Redesigning an antibody against FluMu protein gp41

The target was gp41, a protein of the Mu-like prophage FluMu from Gallibacterium. The antibody's site on it was mostly helical, with a few loop residues.

Target sequence: MDKLLLGITYQNHVHYHFDVLPLTLAGECQAMEVIENLGLHDIDTLNYQQQRLVELAYLAQQMTIEGIPRDVLTPEFLFNALTTDDYVLINEKIADMRKKRIDAGANQASNSVD

Starting antibody Fv: VH: QVQLQESGPGLVKPSETLSLTCTVSGFSITESNSHWVRQAPGKGLEWLGVIFIDGETSYNTPFTSRLTISVDTSKNQFSLKLSSVTAADTAVYYCARYDKGGQAHWGQGTLVTVSS VL: EIVLTQSPDFQSVTPKEKVTITCRASQSVYRRLHWYQQKPDQSPKLLIKHASTLQSGIPSRFSGSGSGTDFTLTINSLEAEDAATYYCQQKLYIPETFGQGTKLEIK

Folding the sequences together gives this model.
Amino acid sequence: MDKLLLGITYQNHVHYHFDVLPLTLAGECQAMEVIENLGLHDIDTLNYQQQRLVELAYLAQQMTIEGIPRDVLTPEFLFNALTTDDYVLINEKIADMRKKRIDAGANQASNSVD
Amino acid sequence: QVQLQESGPGLVKPSETLSLTCTVSGFSITESNSHWVRQAPGKGLEWLGVIFIDGETSYNTPFTSRLTISVDTSKNQFSLKLSSVTAADTAVYYCARYDKGGQAHWGQGTLVTVSS
Amino acid sequence: EIVLTQSPDFQSVTPKEKVTITCRASQSVYRRLHWYQQKPDQSPKLLIKHASTLQSGIPSRFSGSGSGTDFTLTINSLEAEDAATYYCQQKLYIPETFGQGTKLEIK
């Protein structure tokens, strides 16, 4: 489990430990549903906050924070609680996780059991 | 009929400020976000920044200290100022916007040369 | 920062052939990827938005596919007027970024 640089405050406690998840088809659909429900589907007419909420709708489907229920990790919660340093870190960890899983699959196929 | 036209000096001296204006006709600049993009001679497209419909701006990382994008809603114009220019800032500068139907509208581009 | 890497950088092609250009993103941009065509001394023209949506007035020989990190622009039967430079652009994250370009020339 990875550690945030600055952490997220929830119920007067700072939470640091997070995990990243691959974006599933279900997660993509959930992000698109959230974006549609918020009226944010046309990115060329969004203001700054709305642009960030779109980005966070996808991010929310790809992360967990230890001690924070997943249903709390909404785009609005993350917009108010997630620092720019930690936003960058989480996205870097998602990219790293994807690469490691691809590499592990290739190495698994080539590895000898004996 | 939507049209975008860049205007400003074609020649700027090193260390000075490059200043361009994009004049928009055919729809209001308050209806979508307004972008600046440049292309150095023989090179690819480089996104410079955006001014959002609420007046907030975001700039590409190399330009955060030198770039200012602003809007004048009464003239239906938005502008770019790039300070402390060098020869590396020589490029064709484009303004670009997208309408609600998602069609892209780009200006014709204006070459700005940075030279002593 | 999302880096978009196009392949190939340059291709000399015969008319009527199928042409495929790829764009790979350094992290997922989902379907928020656009394709542009730029002819010499002209501004870019939007061909495809959201990975696969063909823009009005663009010939049906152009198509786009992909999602996440891997995207493809296809010209199904190349015509002489398709000689141009092609760029992908991601529009999900700020700063928005372009690929380095793919130049197509006619043999």

Antibody residues are marked HC for heavy chain or LC for light chain and are numbered sequentially along each chain. Initially, HC loops lay along target D44 to Q51, while LC loops met target I43, D44, Q51, E55 and Y58. Each round applied one or more swaps to the best design so far, called the template. Nothing here was measured: the structures were predicted, and every outcome was inferred from them.

1. The combination of HC S32R, HC N33L, HC F52K and LC Q27Y underperformed badly in silico. HC N33 had hydrogen-bonded to the backbone of target D44 and L46, and HC F52 had rested against target N47, Y48 and Q51. The variant could not be placed reliably. Losing the amide or the ring may have mattered, but neither was isolated.

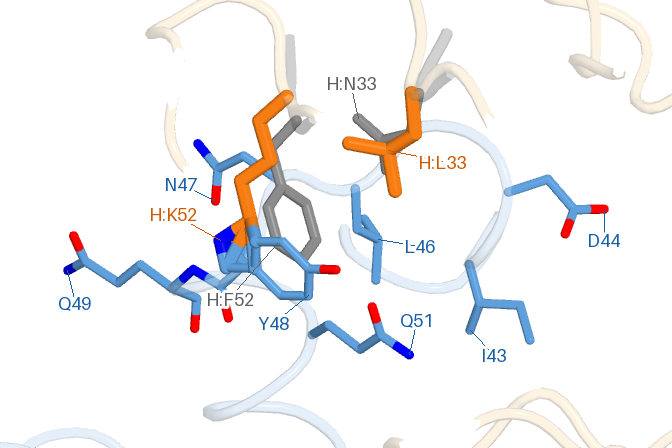
HC F52K and HC N33L near target D44, L46, N47, Y48 and Q51, with old side chains gray, new ones orange and target residues blue. In every panel, a dashed line is a polar contact in that particular model; the description keeps to bonds found in a majority of the models.

2. LC L92S was predicted to be harmless but no improvement, so the template stayed. Leucine had leaned on target Y58 and made a backbone hydrogen bond to target Q51, whereas serine only grazed target Q51 and E55. Those leucine contacts appeared dispensable.

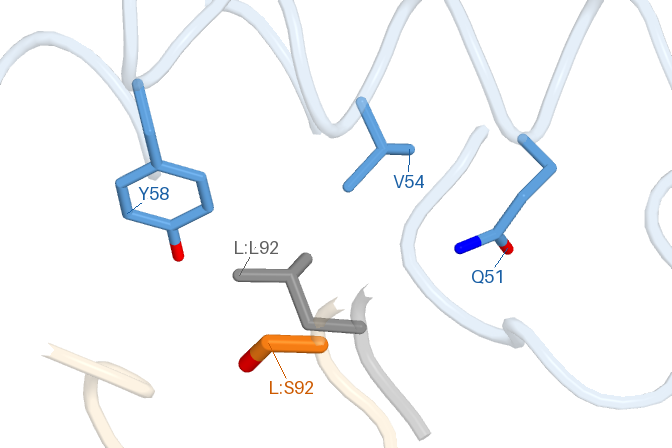
LC L92S beside target Q51, V54 and Y58.

3. With HC N33H alone, the antibody was expected to be a much weaker binder. No dependable binding geometry emerged. Histidine can form hydrogen bonds, but its ring probably could not meet the backbone of target D44 and L46 as the compact asparagine had.

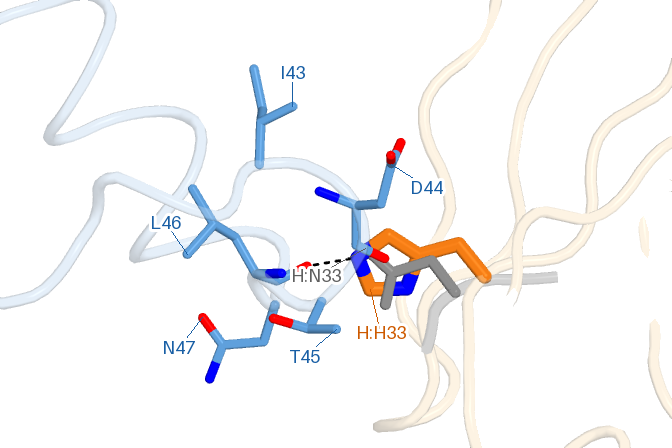
HC N33H alongside target I43 through N47.

4. LC K91M was inferior by the score. Methionine has roughly lysine's length but no charge, so it could not keep the salt bridge to target D44. The variant's position was uncertain, though the missing charge offered a likely explanation.

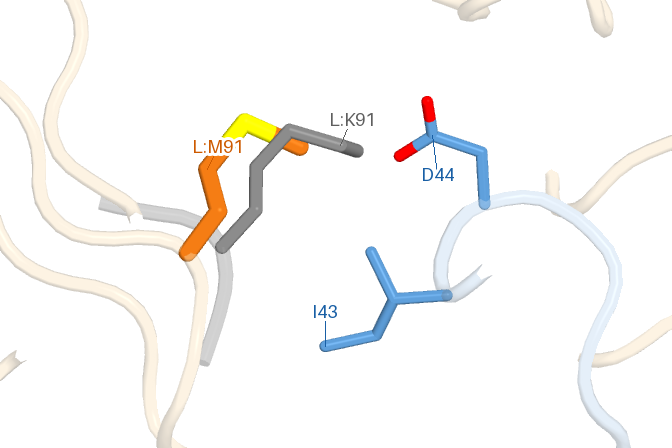
LC K91M with target I43 and D44.

5. Together, HC E31L, N33F, E56D and K100R were predicted to be very harmful, and gave no convincing complex. Phenylalanine lacks the amide that HC N33 had offered the target backbone, consistent with round 3. Shortening HC E56, which had touched target Y48, could also have contributed.

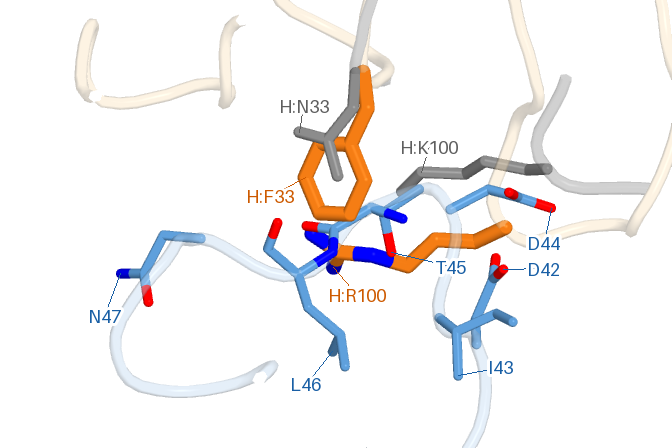
HC N33F and HC K100R, overlaid on the template's pose, near target D42 through N47.

6. A variant with HC I53Y, E56T, G101S and Q103R outperformed the template in silico and replaced it. HC I53 had contacted only target N47. Tyrosine spread across target T45, L46 and N47 and hydrogen-bonded to Q50, a plausible benefit of a broad ring with a polar tip. HC T56 gave up the contact with target Y48, and the other two positions made no lasting contact before or after. The tyrosine was the most visible change, but the gain belonged to the set, and all four swaps were carried forward.

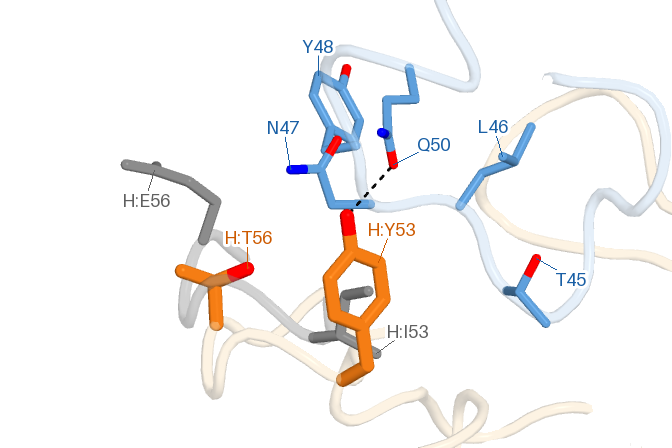
HC I53Y and HC E56T near target T45, L46, N47, Y48 and Q50.

7. LC S28D, Y30L, R32W and K91H made a design far inferior by the score, with no trustworthy placement. LC Y30 had lain against target L23 and Y58 and hydrogen-bonded to Q62, while LC R32 had bonded to the backbone of target H41. Both were replaced, along with the lysine paired with target D44, leaving several possible causes.

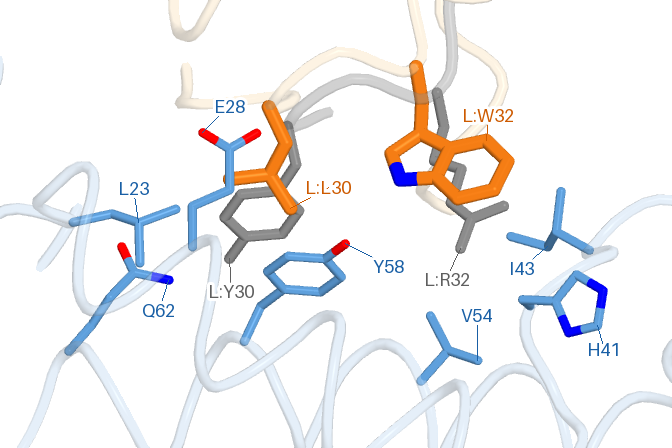
LC Y30L and LC R32W among target L23, H41, I43, Y58 and Q62.

8. Combining HC G102S with LC R31F, K91R and E96V was expected to give a weaker binder. LC R91 kept the salt bridge to target D44, and HC S102 added a hydrogen bond to it. However, the antibody shifted: HC N33 lost its bond to the target D44 backbone, and LC Y30 moved from target L23 to E28 and M32. The new contacts apparently did not make up for the rearrangement.

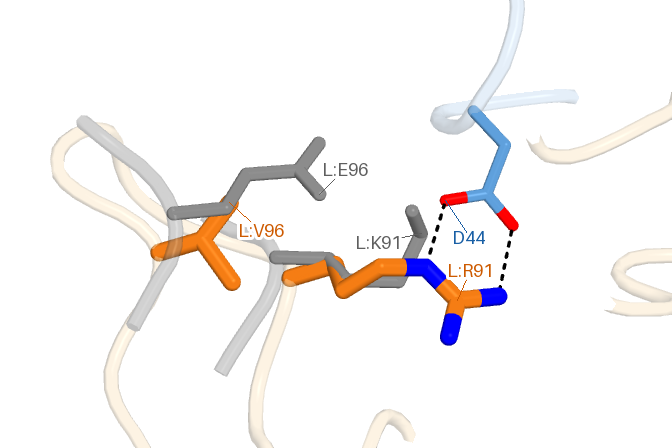
LC K91R and LC E96V with target D44.

9. The set of HC Y98D, HC D99K, LC R32M and LC I94Y underperformed heavily in silico, and its orientation was unresolved. HC Y98 had sat against target D44, so an aspartate there may have brought like charges together. Enlarging LC I94, which had touched target Y48, was another possible cost.

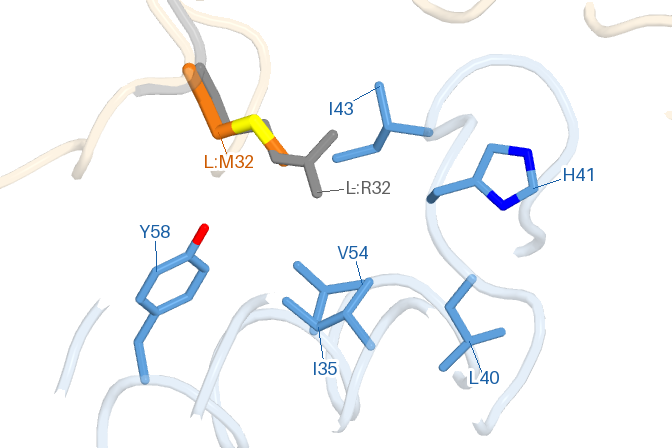
LC R32M, overlaid on the template's pose, near target H41, I43, V54 and Y58.

10. HC E31H, S32W and Y98F, joined by LC R31N, were predicted to be very harmful. No reliable arrangement was found. HC S32 had only brushed target D44 and T45, but tryptophan might have crowded that spot. The swap at HC Y98 kept a ring and removed just the hydroxyl.

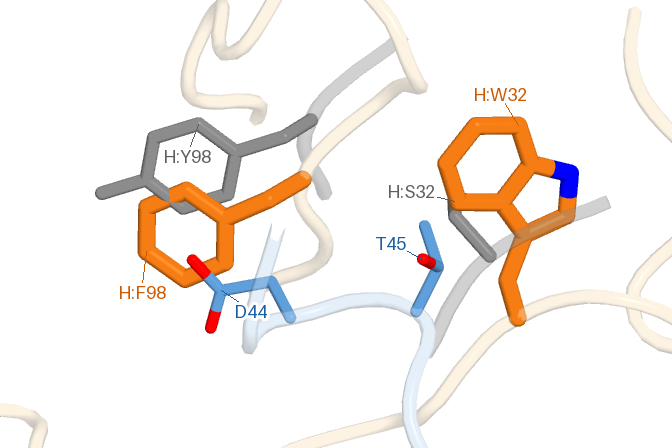
HC S32W and HC Y98F beside target D44 and T45.

11. A design carrying HC Y53N with LC Y30R, L92F and Y93H was expected to be a far weaker binder, and could not be positioned with confidence. It lacked the tyrosines that had hydrogen-bonded to target Q50 and Q62, and altered both LC residues lying against target E55. The individual costs could not be separated.

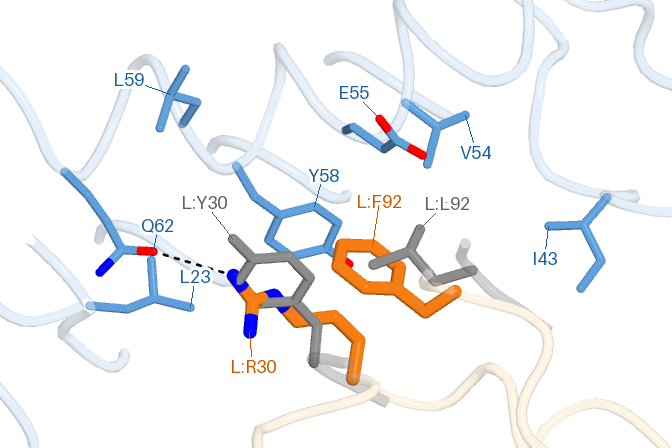
LC Y30R and LC L92F near target L23, E55, Y58 and Q62.

12. HC F52Y and Y53W, paired with LC Y30L and R32K, were inferior by the score. HC Y52 preserved contact with target N47 and Y48. HC W53 bonded to the target T45 backbone but no longer to Q50. LC L30 held on to target Y58 while losing L23 and Q62, and LC K32 traded a bond to the target H41 backbone for contact with I43. The lost tyrosine hydrogen bonds may explain part of the decline.

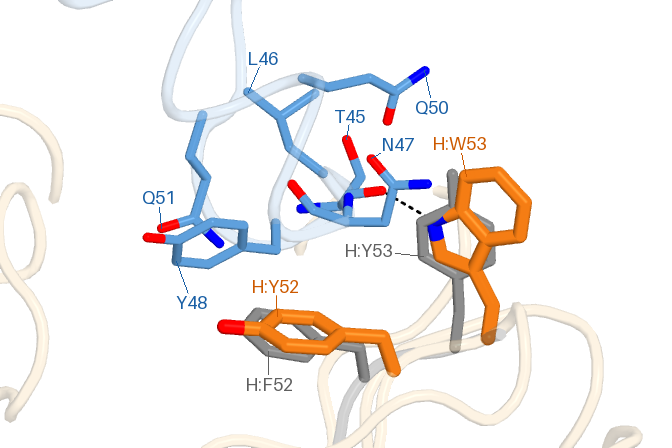
HC Y53W and HC F52Y alongside target T45, N47, Y48 and Q50.

13. On its own, HC Y53N underperformed by a wide margin in silico, leaving no credible pose. Asparagine is polar, but was probably too small to cover target T45 to N47 and reach Q50. This isolated the tyrosine as important to the template.

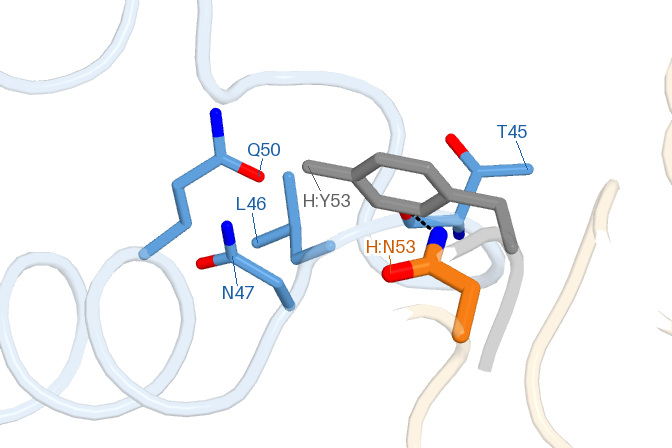
HC Y53N with target T45, L46, N47 and Q50.

14. The swaps HC Y98H, LC R31Y, LC K91F and LC I94T were predicted to be severely harmful. The complex was poorly defined. As in round 4, the LC K91 charge facing target D44 was gone, and threonine offered less nonpolar surface for target Y48. Either might have contributed.

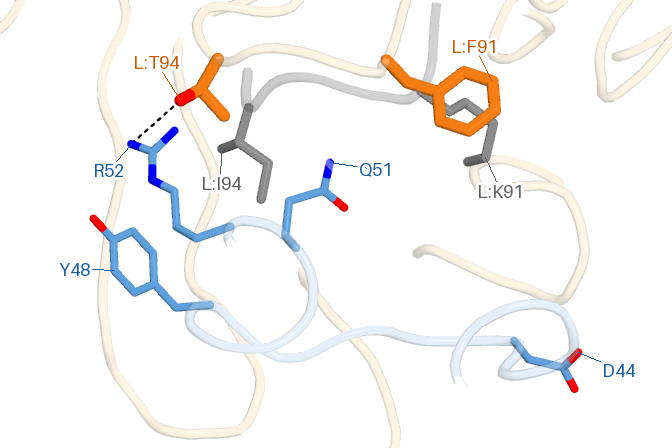
LC I94T and LC K91F near target D44, Y48, Q51 and R52.

15. The single swap HC S32H was far inferior by the score, with no settled placement. Serine's faint contacts with target D44 and T45 did not explain so large a drop. A ring may have crowded the target or distorted the loop carrying HC N33, which would also fit the bulky replacements in rounds 1 and 10.

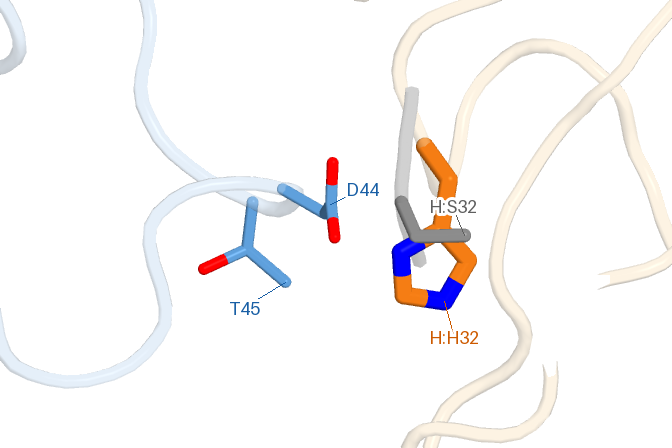
HC S32H beside target D44 and T45.

16. The single swap LC R32Y was expected to make a much stronger binder, which became the template. Arginine had hydrogen-bonded to the backbone of target H41. Tyrosine instead nestled against target I43, V54 and Y58 and hydrogen-bonded to Y58. This largely nonpolar patch probably suited a ring better than a flexible, charged chain. Nearby, LC H34 gained contact with target D44, and LC H50 with target D42.

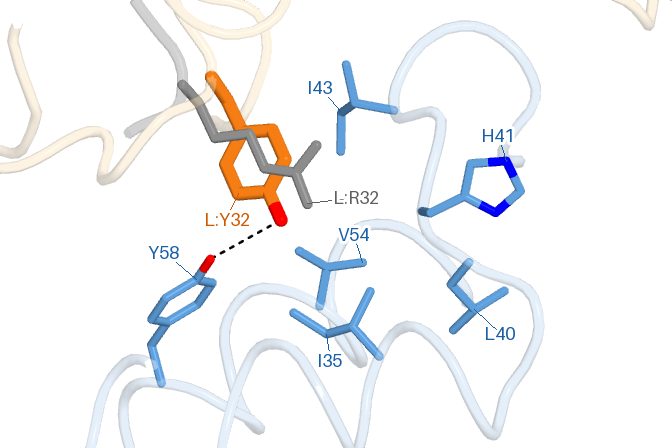
LC R32Y among target H41, I43, V54 and Y58.

17. In the framework, LC K49H was predicted to be very harmful. Lysine had formed salt bridges with target D42 and D44, whereas the shorter, mostly neutral histidine made no lasting contact. Hydrogen bonds from LC Y32 to target Y58 and from LC H34 to target D44 also disappeared, suggesting that the lysine helped seat its neighbors.

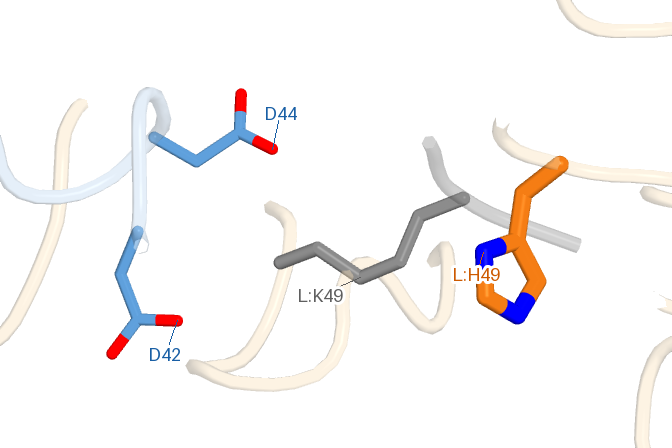
LC K49H with target D42 and D44.

18. HC Y98N was about level by the score, and the template was retained. Asparagine rested against target D44 as tyrosine had, although LC T69 lost its hydrogen bond to target R98. An aromatic ring seemed unnecessary here.

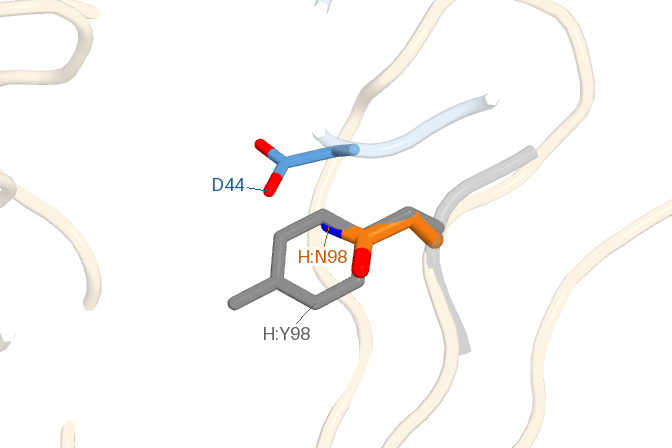
HC Y98N beside target D44.

The best design came from round 16 and far outperformed the start in silico, with a confidently predicted interface. It carried HC I53Y, E56T, G101S and Q103R, plus LC R32Y.

Final antibody Fv: VH: QVQLQESGPGLVKPSETLSLTCTVSGFSITESNSHWVRQAPGKGLEWLGVIFYDGTTSYNTPFTSRLTISVDTSKNQFSLKLSSVTAADTAVYYCARYDKSGRAHWGQGTLVTVSS VL: EIVLTQSPDFQSVTPKEKVTITCRASQSVYRYLHWYQQKPDQSPKLLIKHASTLQSGIPSRFSGSGSGTDFTLTINSLEAEDAATYYCQQKLYIPETFGQGTKLEIK

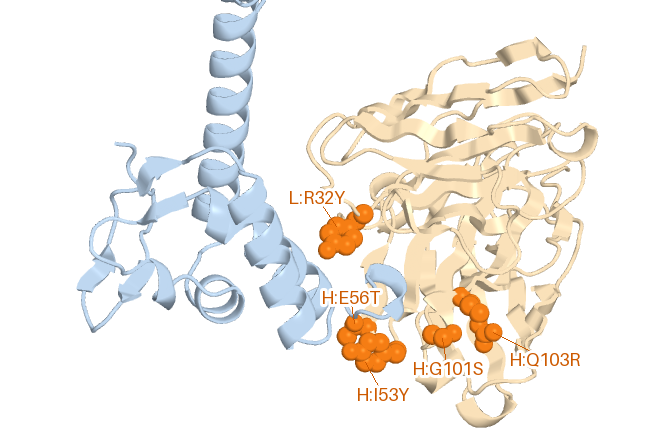
The final complex, with the target pale blue, the antibody pale orange and side chains that differ from the start as orange spheres.

The predictions favored a binder built around target D44. That meant lysines at LC 49 and LC 91 to pair with its charge, the former also reaching target D42, and asparagine at HC 33 to bond to the backbone of target D44 and L46. They also favored tyrosine at HC 53, covering target L46 and N47 and reaching Q50, and at LC 32, against target I43, V54 and Y58. HC F52 and LC Y30 supplied further aromatic contacts, though neither was tested alone.

The predictions argued against neutralizing either lysine, replacing HC N33, shrinking HC Y53 or putting bulk at HC S32. They were more forgiving at LC 92 and HC 98, which tolerated serine and asparagine respectively.